The binder covers a mostly helical surface of an IrrE N-terminal-like domain-containing protein from an unclassified Curtobacterium. Aromatic and aliphatic side chains lie there among charged ones, next to a few loop residues. Every structure and effect described here comes from prediction, and none rests on a binding measurement.

Target sequence: MTVADDIQASAQAAITRLELSAARRDLAGLVSCVATVYGKPIDIKAIPAEHQLKATGLWVDFPDRGVVLYRSTDPVAYQRFSVLHELGHIVAGHSGCDLLPDEAVGPVAGARTVRKRIPNTDVPTDSISMETFEELVAEETAYEFLRWLVTRPTNPAEDAFA

Starting binder, a 90-residue minibinder: MKDTFEAKLIDVNGKEYDLEMARDMFNVVIYLLKNKYGKKESDEDFLISILEKIEEEEDEEDEEEDSLFLLLRPIGKKKEYKVNFNKLMN

Structure prediction before any mutation:
């Protein structure tokens, strides 16, 4: 079994849990579905330009809510992908960061290891770390979110970050 | 599924973004194009044909100030293709 096969299966399992067929087909609808599976509300927040987050996105898993952070200085298209990547972690049941987001960008260094991606997925699954596998699953799940979002009829009022 | 393209990510002002971001957006583009036009996995010729179709429509666009572009050149070829993420995501 290769990494590619296993990440596809894991991403599909995560998507199935969301039951997106009944959801409003926009980012707000997606977040609502993810929050339901997660069991907590989700706040999505931009990190101000004066901060330098090394990770392109971060999920902080508080006892009573999830916070998904993205860099306000990244291109809008990339900001959207970064958010979807973190939502992928949440729906897959991965572990979030325990750090409070208000202290500093630097203390989230541990979160960067969760976002590493390997360039080659034709290898056996047991040849990579669990953290690397989880990043690939989150990324694949984010691709499925993008597919679901872009195949809907036009709804300009629902442009999530505009 | 080796690197079959040289990729750069730029905005309307020509600012080039780092390689990691370019790679992430390349993977997004490949995924979306395969989903839209069919699921021929590692077929470079199919992907080039899609890029040719996109290029035929390139001059009709109102590029917005926040438009993001992926520049793709197949390894060993001179031709470079430009993909507008704002159009692809809509």
């Amino acid at each position: 079994m290769t990494v590619a096969d296993d990440i596809q299966a894991s991403a599909q399992a995560a998507i199935t849990r969301l039951e997106l067929s009944a959801a409003r087909r926009d980012l707000a609808g997606l977040v609502s579905c993810v929050a339901t599976v997660y069991g907590k509300p989700i706040d999505i927040k931009a990190i101000p330009a004066e901060h330098q987050l090394k990770a392109t996105g971060l999920w902080v898993d508080f006892p009573d809510r999830g916070v998904v952070l993205y860099r306000s200085t990244d291109p809008v298209a990339y900001q959207r992908f970064s958010v979807l990547h973190e939502l992928g972690h949440i729906v897959a049941g991965h572990s979030g960061c325990d750090l409070l987001p208000d202290e500093a960008v630097g203390p989230v260094a541990g979160a960067r290891t969760v976002r590493k991606r390997i360039p080659n997925t034709d290898v056996p699954t047991d040849s990579i770390s669990m953290e690397t596998f989880e990043e690939l699953v989150a990324e694949e799940t984010a691709y499925e979110f993008l597919r679901w979002l872009v195949t809907r009829p036009t709804n300009p009022a629902e442009d999530a970050f505009a | 599924m080796k690197d079959t393209f040289e990729a750069k990510l730029i905005d309307v002002n020509g600012k080039e973004y780092d390689l990691e971001m370019a790679r992430d957006m390349f993977n997004v583009v490949i995924y979306l194009l395969k989903n839209k036009y069919g699921k021929k996995e590692s077929d470079e010729d199919f992907l080039i044909s899609i890029l040719e179709k996109i290029e035929e429509e390139e001059d009709e666009e109102d590029e917005e100030e926040d438009s993001l572009f992926l520049l793709l050149r197949p390894i060993g070829k001179k031709k470079e293709y430009k993909v507008n993420f704002n159009k692809l995501m809509n």

The binder's first helix makes most of the starting contacts. Its Met21, Asp24 and Met25 gather around target Tyr78, while Val28, Tyr31, Leu32 and Asn35 run along the target helix bearing Tyr143, Leu146 and Arg147. From elsewhere in the binder, Tyr17 and Leu68 meet target Pro75, and Met89 meets Leu146. Each round edits the baseline, the best design so far, and is judged against it.

## Round 1: Met21

Met21→Glu is predicted to be strongly deleterious. In the starting binder, this first-helix methionine rests against target Pro75 and Tyr78. With glutamate the binder has no reliable pose, so its new contacts cannot be read. A likely explanation is that two rings make good partners for a flexible, nonpolar chain but offer little to compensate a carboxylate for the water it would shed. The starting design remains the baseline.

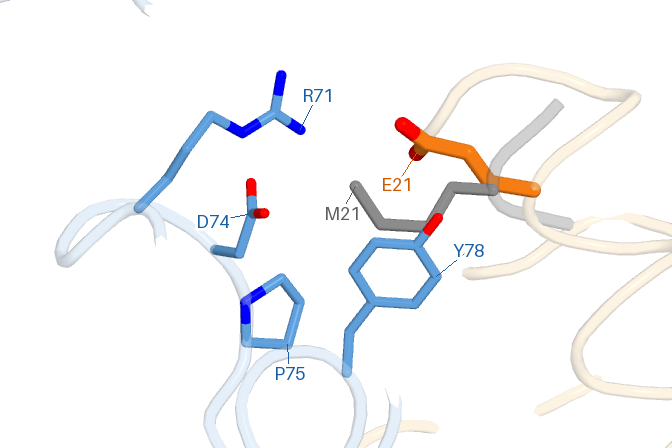
Met21→Glu laid onto the earlier pose near target Arg71, Asp74, Pro75 and Tyr78, with the old side chain gray, the new one orange and target residues blue. These views use one predicted model apiece and draw its polar contacts as dashes; a bond that most other predictions lack is treated as absent in the text.

## Round 2: Ile75

Ile75→Lys is expected to help. This binder position lies in a loop, and neither side chain keeps a steady contact with the target, so the interface does not explain the gain. Lysine may suit a water-facing loop better than isoleucine, particularly in such an acidic binder. The edit enters the baseline.

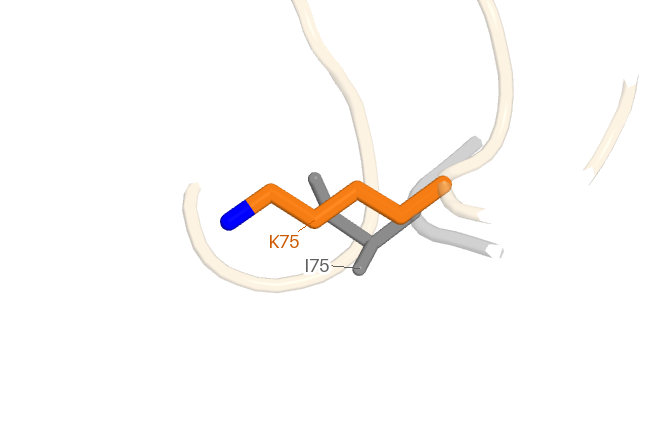
Ile75→Lys, with no target residue near enough to draw.

## Round 3: Ala7 and Asp18

For Ala7→Ile/Asp18→Pro, the predicted effect is positive. Position 7 is in the binder's first strand and position 18 is in the loop just before the first helix. Neither has a steady target partner before or after the edit.

Branched side chains such as isoleucine favor strands, and proline restricts a loop's backbone, so the pair may steady the binder's own fold. Their separate contributions are unknown. Both are carried forward alongside Lys75.

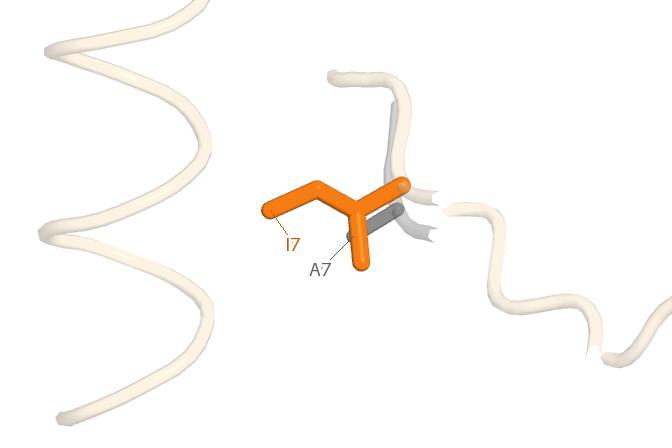
Ala7→Ile, with no target residue within drawing range.

## Round 4: Val28 and Leu68

Val28→Phe/Leu68→Phe is expected to hurt badly. Binder Val28, in the first helix, nestles among target Phe81, Tyr143 and Leu146. Phenylalanine keeps the last two partners but loses Phe81. On the binder's second strand, position 68 touches target Pro75 with either side chain, and binder Phe85 newly packs against target Ala77.

A larger hydrophobic residue only adds useful contact if there is room for it. These rings may shift a fit that was already close, though this round cannot divide the loss between them. Neither is kept.

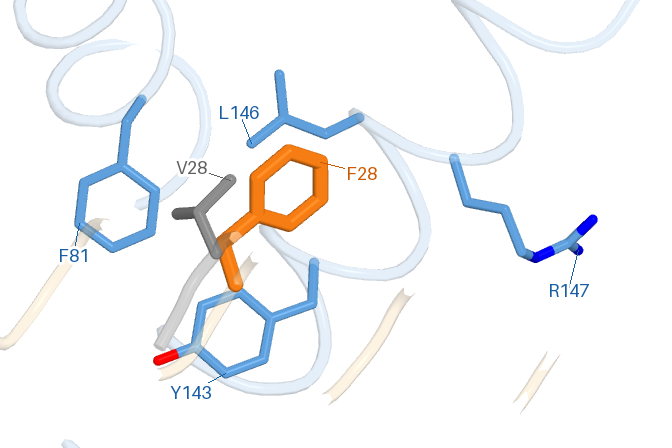
Val28→Phe beside target Phe81, Tyr143, Leu146 and Arg147.

## Round 5: Asn35

Asn35→Asp is predicted to be neutral. The asparagine, far along the binder's first helix, lies against target Arg147. Aspartate has nearly the same shape, keeps that contact and adds a salt bridge. Opposite charges look attractive on paper, but water competes for both, which may leave little net gain here. The baseline keeps Asn35.

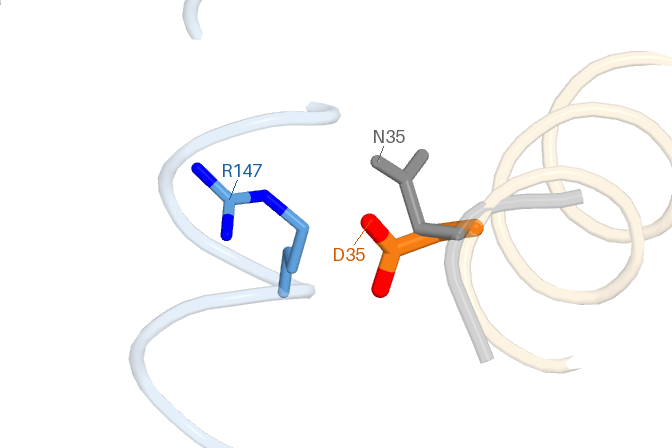
Asn35→Asp next to target Arg147.

## Round 6: Asn27 and Tyr31

With Asn27→Met/Tyr31→Phe, the prediction is essentially unchanged. Both positions are on the binder's first helix. Residue 27 only grazes target Tyr143, whether it is asparagine or methionine. Phe31 still packs against target Tyr143 and Arg147, but without a hydroxyl it loses the hydrogen bond to Glu144.

Nearby, binder Asn35 gains a hydrogen bond to Arg147, and Val28 loses touch with Tyr143. The ring at position 31 may matter more than its hydroxyl, although offsetting changes could also produce this result. The baseline stands.

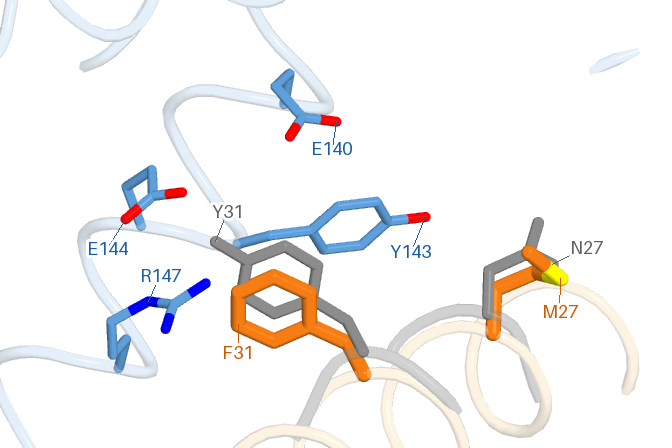
Tyr31→Phe and Asn27→Met near target Glu140, Tyr143, Glu144 and Arg147.

## Round 7: Asn35 and Asn90

The predicted effect of Asn35→Asp/Asn90→Val is negligible. Binder Asp35 again forms a salt bridge with target Arg147. At the binder's C-terminus, Asn90 has no steady partner, whereas valine brushes target Arg80 and Val150. Binder Phe85 also settles against target Ala77. Since Asp35 alone is neutral, the valine appears to add little, perhaps because a chain end is too mobile to pack firmly. Neither edit is adopted.

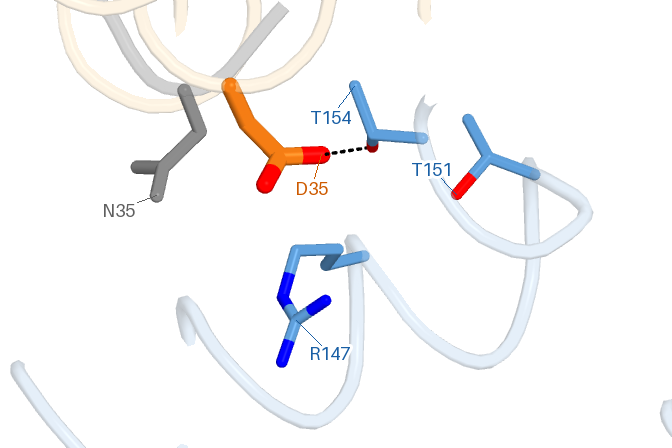
Asn35→Asp with target Arg147, Thr151 and Thr154.

## Round 8: Tyr17 and Asp24

Tyr17→Trp/Asp24→Lys is predicted to be deleterious. In the binder loop, tryptophan keeps the contact with target Pro75 and extends to Asp74. On the first helix, Asp24 normally packs against target Tyr78 and Phe81, hydrogen-bonds to Tyr78 and forms a salt bridge with Arg117, despite the like charge of Glu139 nearby. Lysine retains only the packing against Tyr78.

Binder Glu20 also loses target Pro119 and Met25 loses Phe81, while Leu68 gains Ala77. Reversing the charge beside Arg117 is a plausible cause of the decline, but the tryptophan may contribute too. Both edits are dropped.

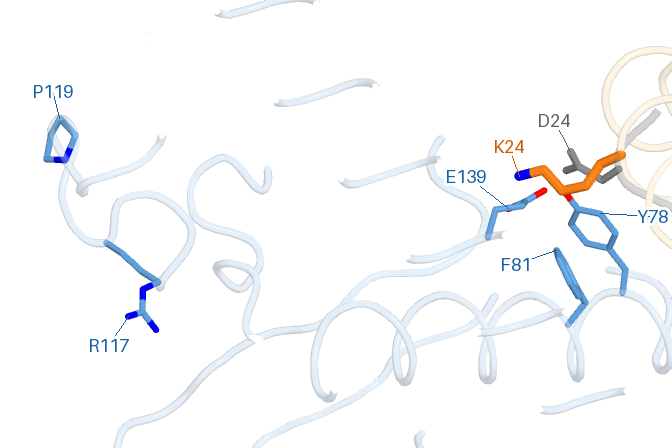
Asp24→Lys among target Tyr78, Phe81, Arg117, Pro119 and Glu139.

## Round 9: Leu68

On its own, Leu68→Phe is expected to hurt. The binder's strand residue still meets target Pro75 and now reaches Val76, while binder Met21 picks up target Asp74. These added contacts do not explain the loss, though a rigid ring may fit less comfortably than leucine.

The penalty is smaller than in round 4, which uses the same baseline, suggesting that Val28→Phe does further harm in that pair. Leu68 stays.

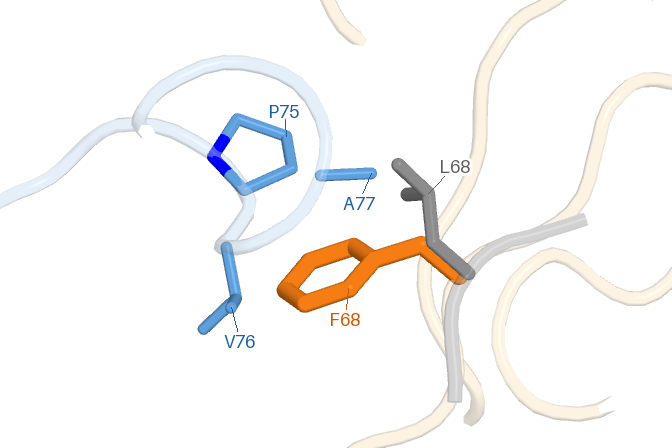
Leu68→Phe against target Pro75, Val76 and Ala77.

## Round 10: Lys36

Lys36→Arg makes no appreciable predicted difference. This position on the binder's first helix has no steady target contact with either residue. One long, positive side chain replaces another, presumably leaving the surface much as it was. The edit is not retained.

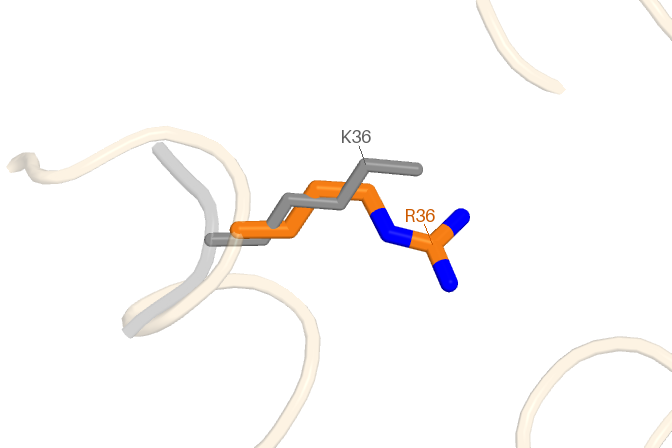
Lys36→Arg, with no target residue close enough to show.

## Round 11: Phe85

Phe85→Met is predicted to be beneficial. Position 85, in the binder's third helix, makes only glancing contact with target Ala77 before and after. The differences appear around it: binder Leu68 now packs against Ala77 and Met89 against target Phe81, although Met21 loses Pro75.

Replacing a rigid ring with a slimmer, flexible chain may let neighboring residues settle onto the target. Met85 joins Ile7, Pro18 and Lys75 in the baseline.

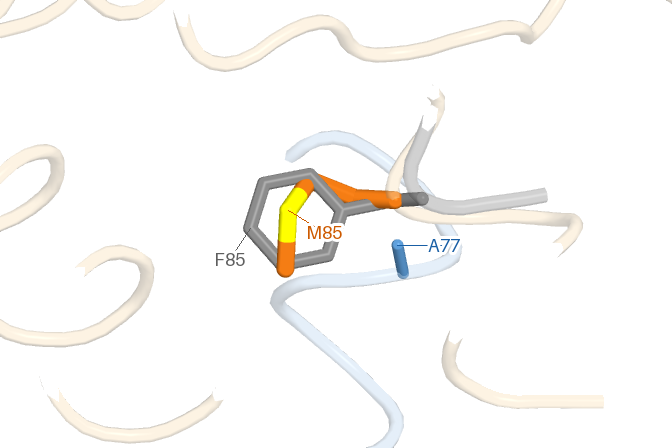
Phe85→Met beside target Ala77.

## Round 12: Lys36

In the Met85 background, Lys36→Arg is predicted to be neutral. As before, neither side chain holds a contact with the target, and the binder's charge is preserved. The baseline keeps its lysine.

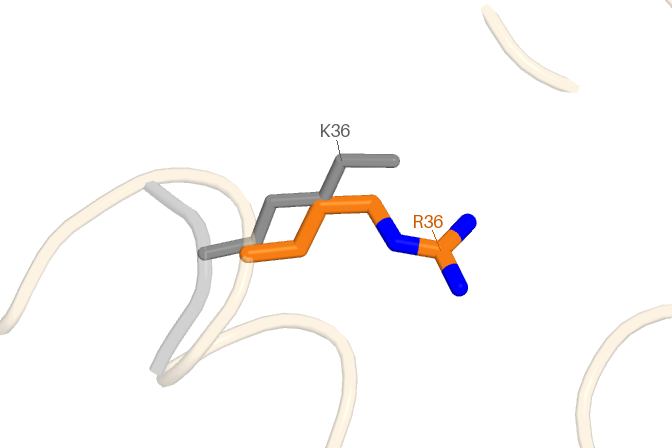
Lys36→Arg, with no target residue near enough to appear.

## Round 13: Asn35

Applied to the current baseline, Asn35→Asp is expected neither to help nor to hurt. The binder's aspartate keeps the packing against target Arg147 and adds the salt bridge, just as in round 5. Charge pairing again seems to offer no advantage over the uncharged amide, and Asn35 remains.

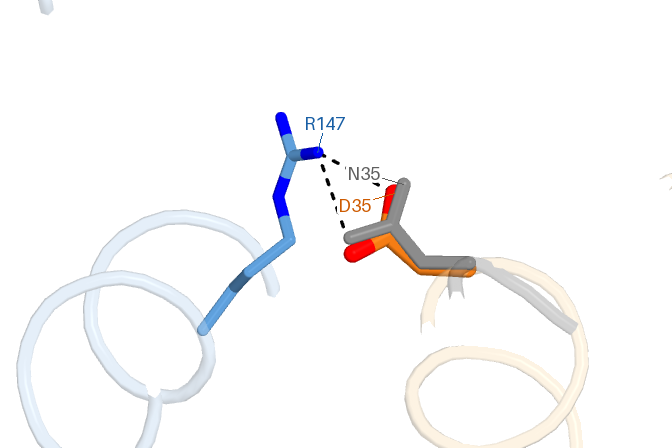
Asn35→Asp alongside target Arg147.

## Round 14: Val28 and Asn35

For Val28→Tyr/Asn35→Leu, the predicted effect is negative. Like phenylalanine before it, tyrosine at binder position 28 touches target Tyr143 and Leu146 but loses Phe81. Leu35 still lies against target Arg147.

The changes spread across the interface. Binder Leu32 loses target Leu146, Leu68 loses Ala77 and Met89 loses Phe81. In exchange, binder Tyr31 reaches target Glu140 and Asn90 hydrogen-bonds to Arg80. This pattern suggests that the large ring displaces the hydrophobic packing, though a role for Leu35 cannot be excluded. The baseline is unchanged.

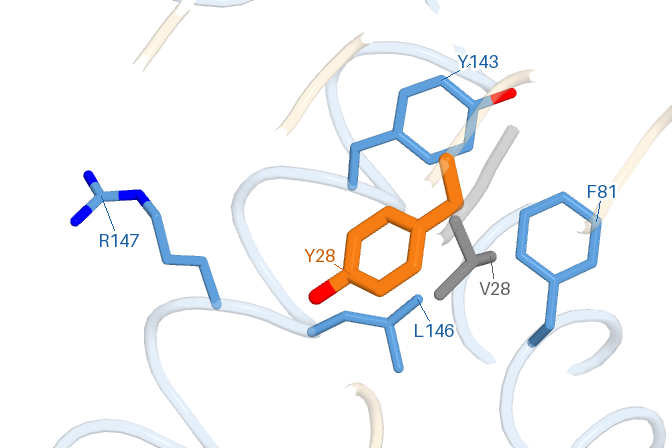
Val28→Tyr among target Phe81, Tyr143, Leu146 and Arg147.

## Round 15: Asp24

Asp24→Met is expected to hurt severely. Methionine packs against target Tyr78, Phe81 and Glu139 and removes the like-charge pairing with that glutamate. However, it gives up the hydrogen bond to Tyr78 and the salt bridge with Arg117. Binder Met25 and Met89 also lose Phe81, and Leu68 loses Ala77.

This single edit supports the reading of round 8: the short carboxylate probably anchors the helix in a position that lets other residues pack. Asp24 is retained.

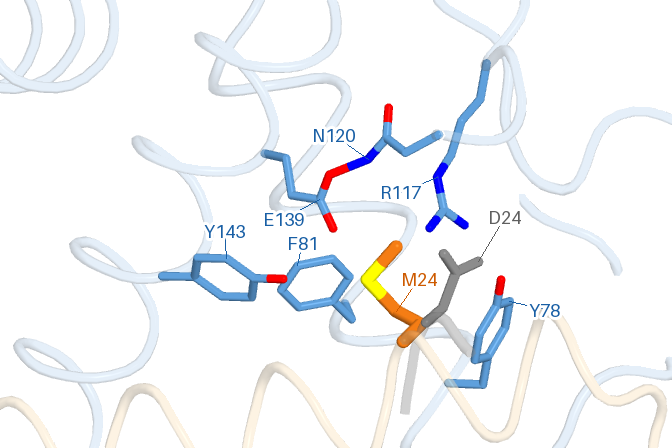
Asp24→Met surrounded by target Tyr78, Phe81, Arg117, Asn120, Glu139 and Tyr143.

## Round 16: Leu19 and Asn35

Leu19→Lys/Asn35→Asp leaves the prediction about where it was. Position 19, early in the binder's first helix, has no steady target contact as leucine or lysine. Asp35 makes its familiar salt bridge with target Arg147. Given that Asp35 alone is neutral, the lysine seems to be simply tolerated. Neither edit is carried forward.

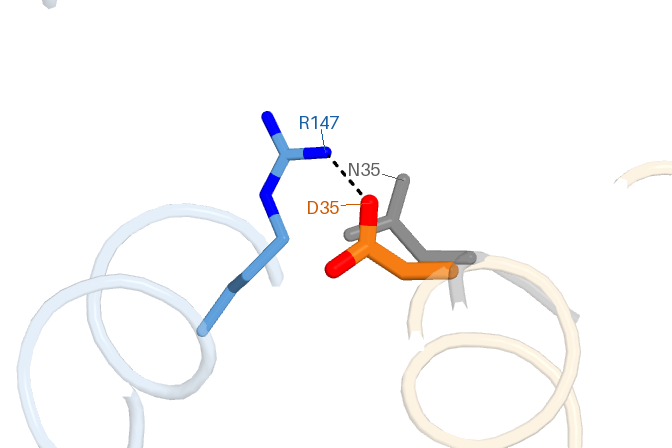
Asn35→Asp near target Arg147.

## What this target wants

The best design comes from round 11 and carries Ala7→Ile/Asp18→Pro/Ile75→Lys/Phe85→Met. It is predicted to be far better than the start, and its interface is modelled with confidence.

Final binder: MKDTFEIKLIDVNGKEYPLEMARDMFNVVIYLLKNKYGKKESDEDFLISILEKIEEEEDEEDEEEDSLFLLLRPKGKKKEYKVNMNKLMN

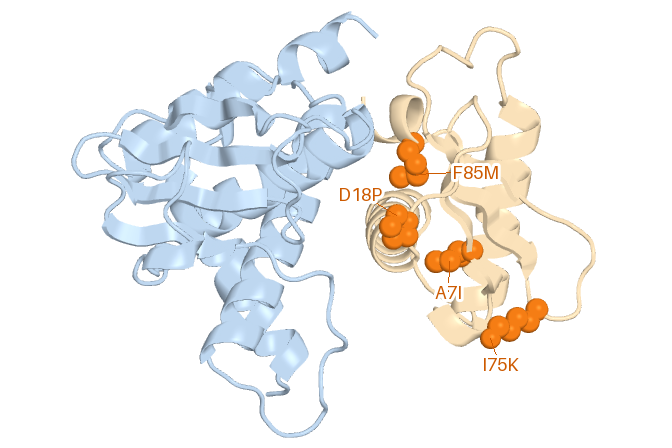
The whole final complex, with the target pale blue, the binder pale orange and the side chains that differ from the start as orange spheres.

The predictions favor keeping the contact face of the binder's first helix. Position 24 needs a small acidic side chain that can engage both target Tyr78 and Arg117, and position 21 suits a nonpolar one against Tyr78. Compact Val28 fits among target Phe81, Tyr143 and Leu146, although it is never edited alone. Position 31 supplies an aromatic ring against Tyr143, with its hydroxyl apparently optional. Binder Met25, Leu32 and Met89 add hydrophobic packing around Phe81 and Leu146, but substitutes for them are untested.

Outside that helix, the predictions prefer leucine at binder position 68, against target Pro75 and Ala77, and flexible methionine at 85. They also favor Lys75 and the Ile7/Pro18 pair, which may act through the binder's fold. An extra salt bridge to target Arg147 brings no predicted gain. The edits to avoid are those that put a negative charge at binder position 21, remove the carboxylate at 24, or place a bulky ring at 68 or, probably, at 28.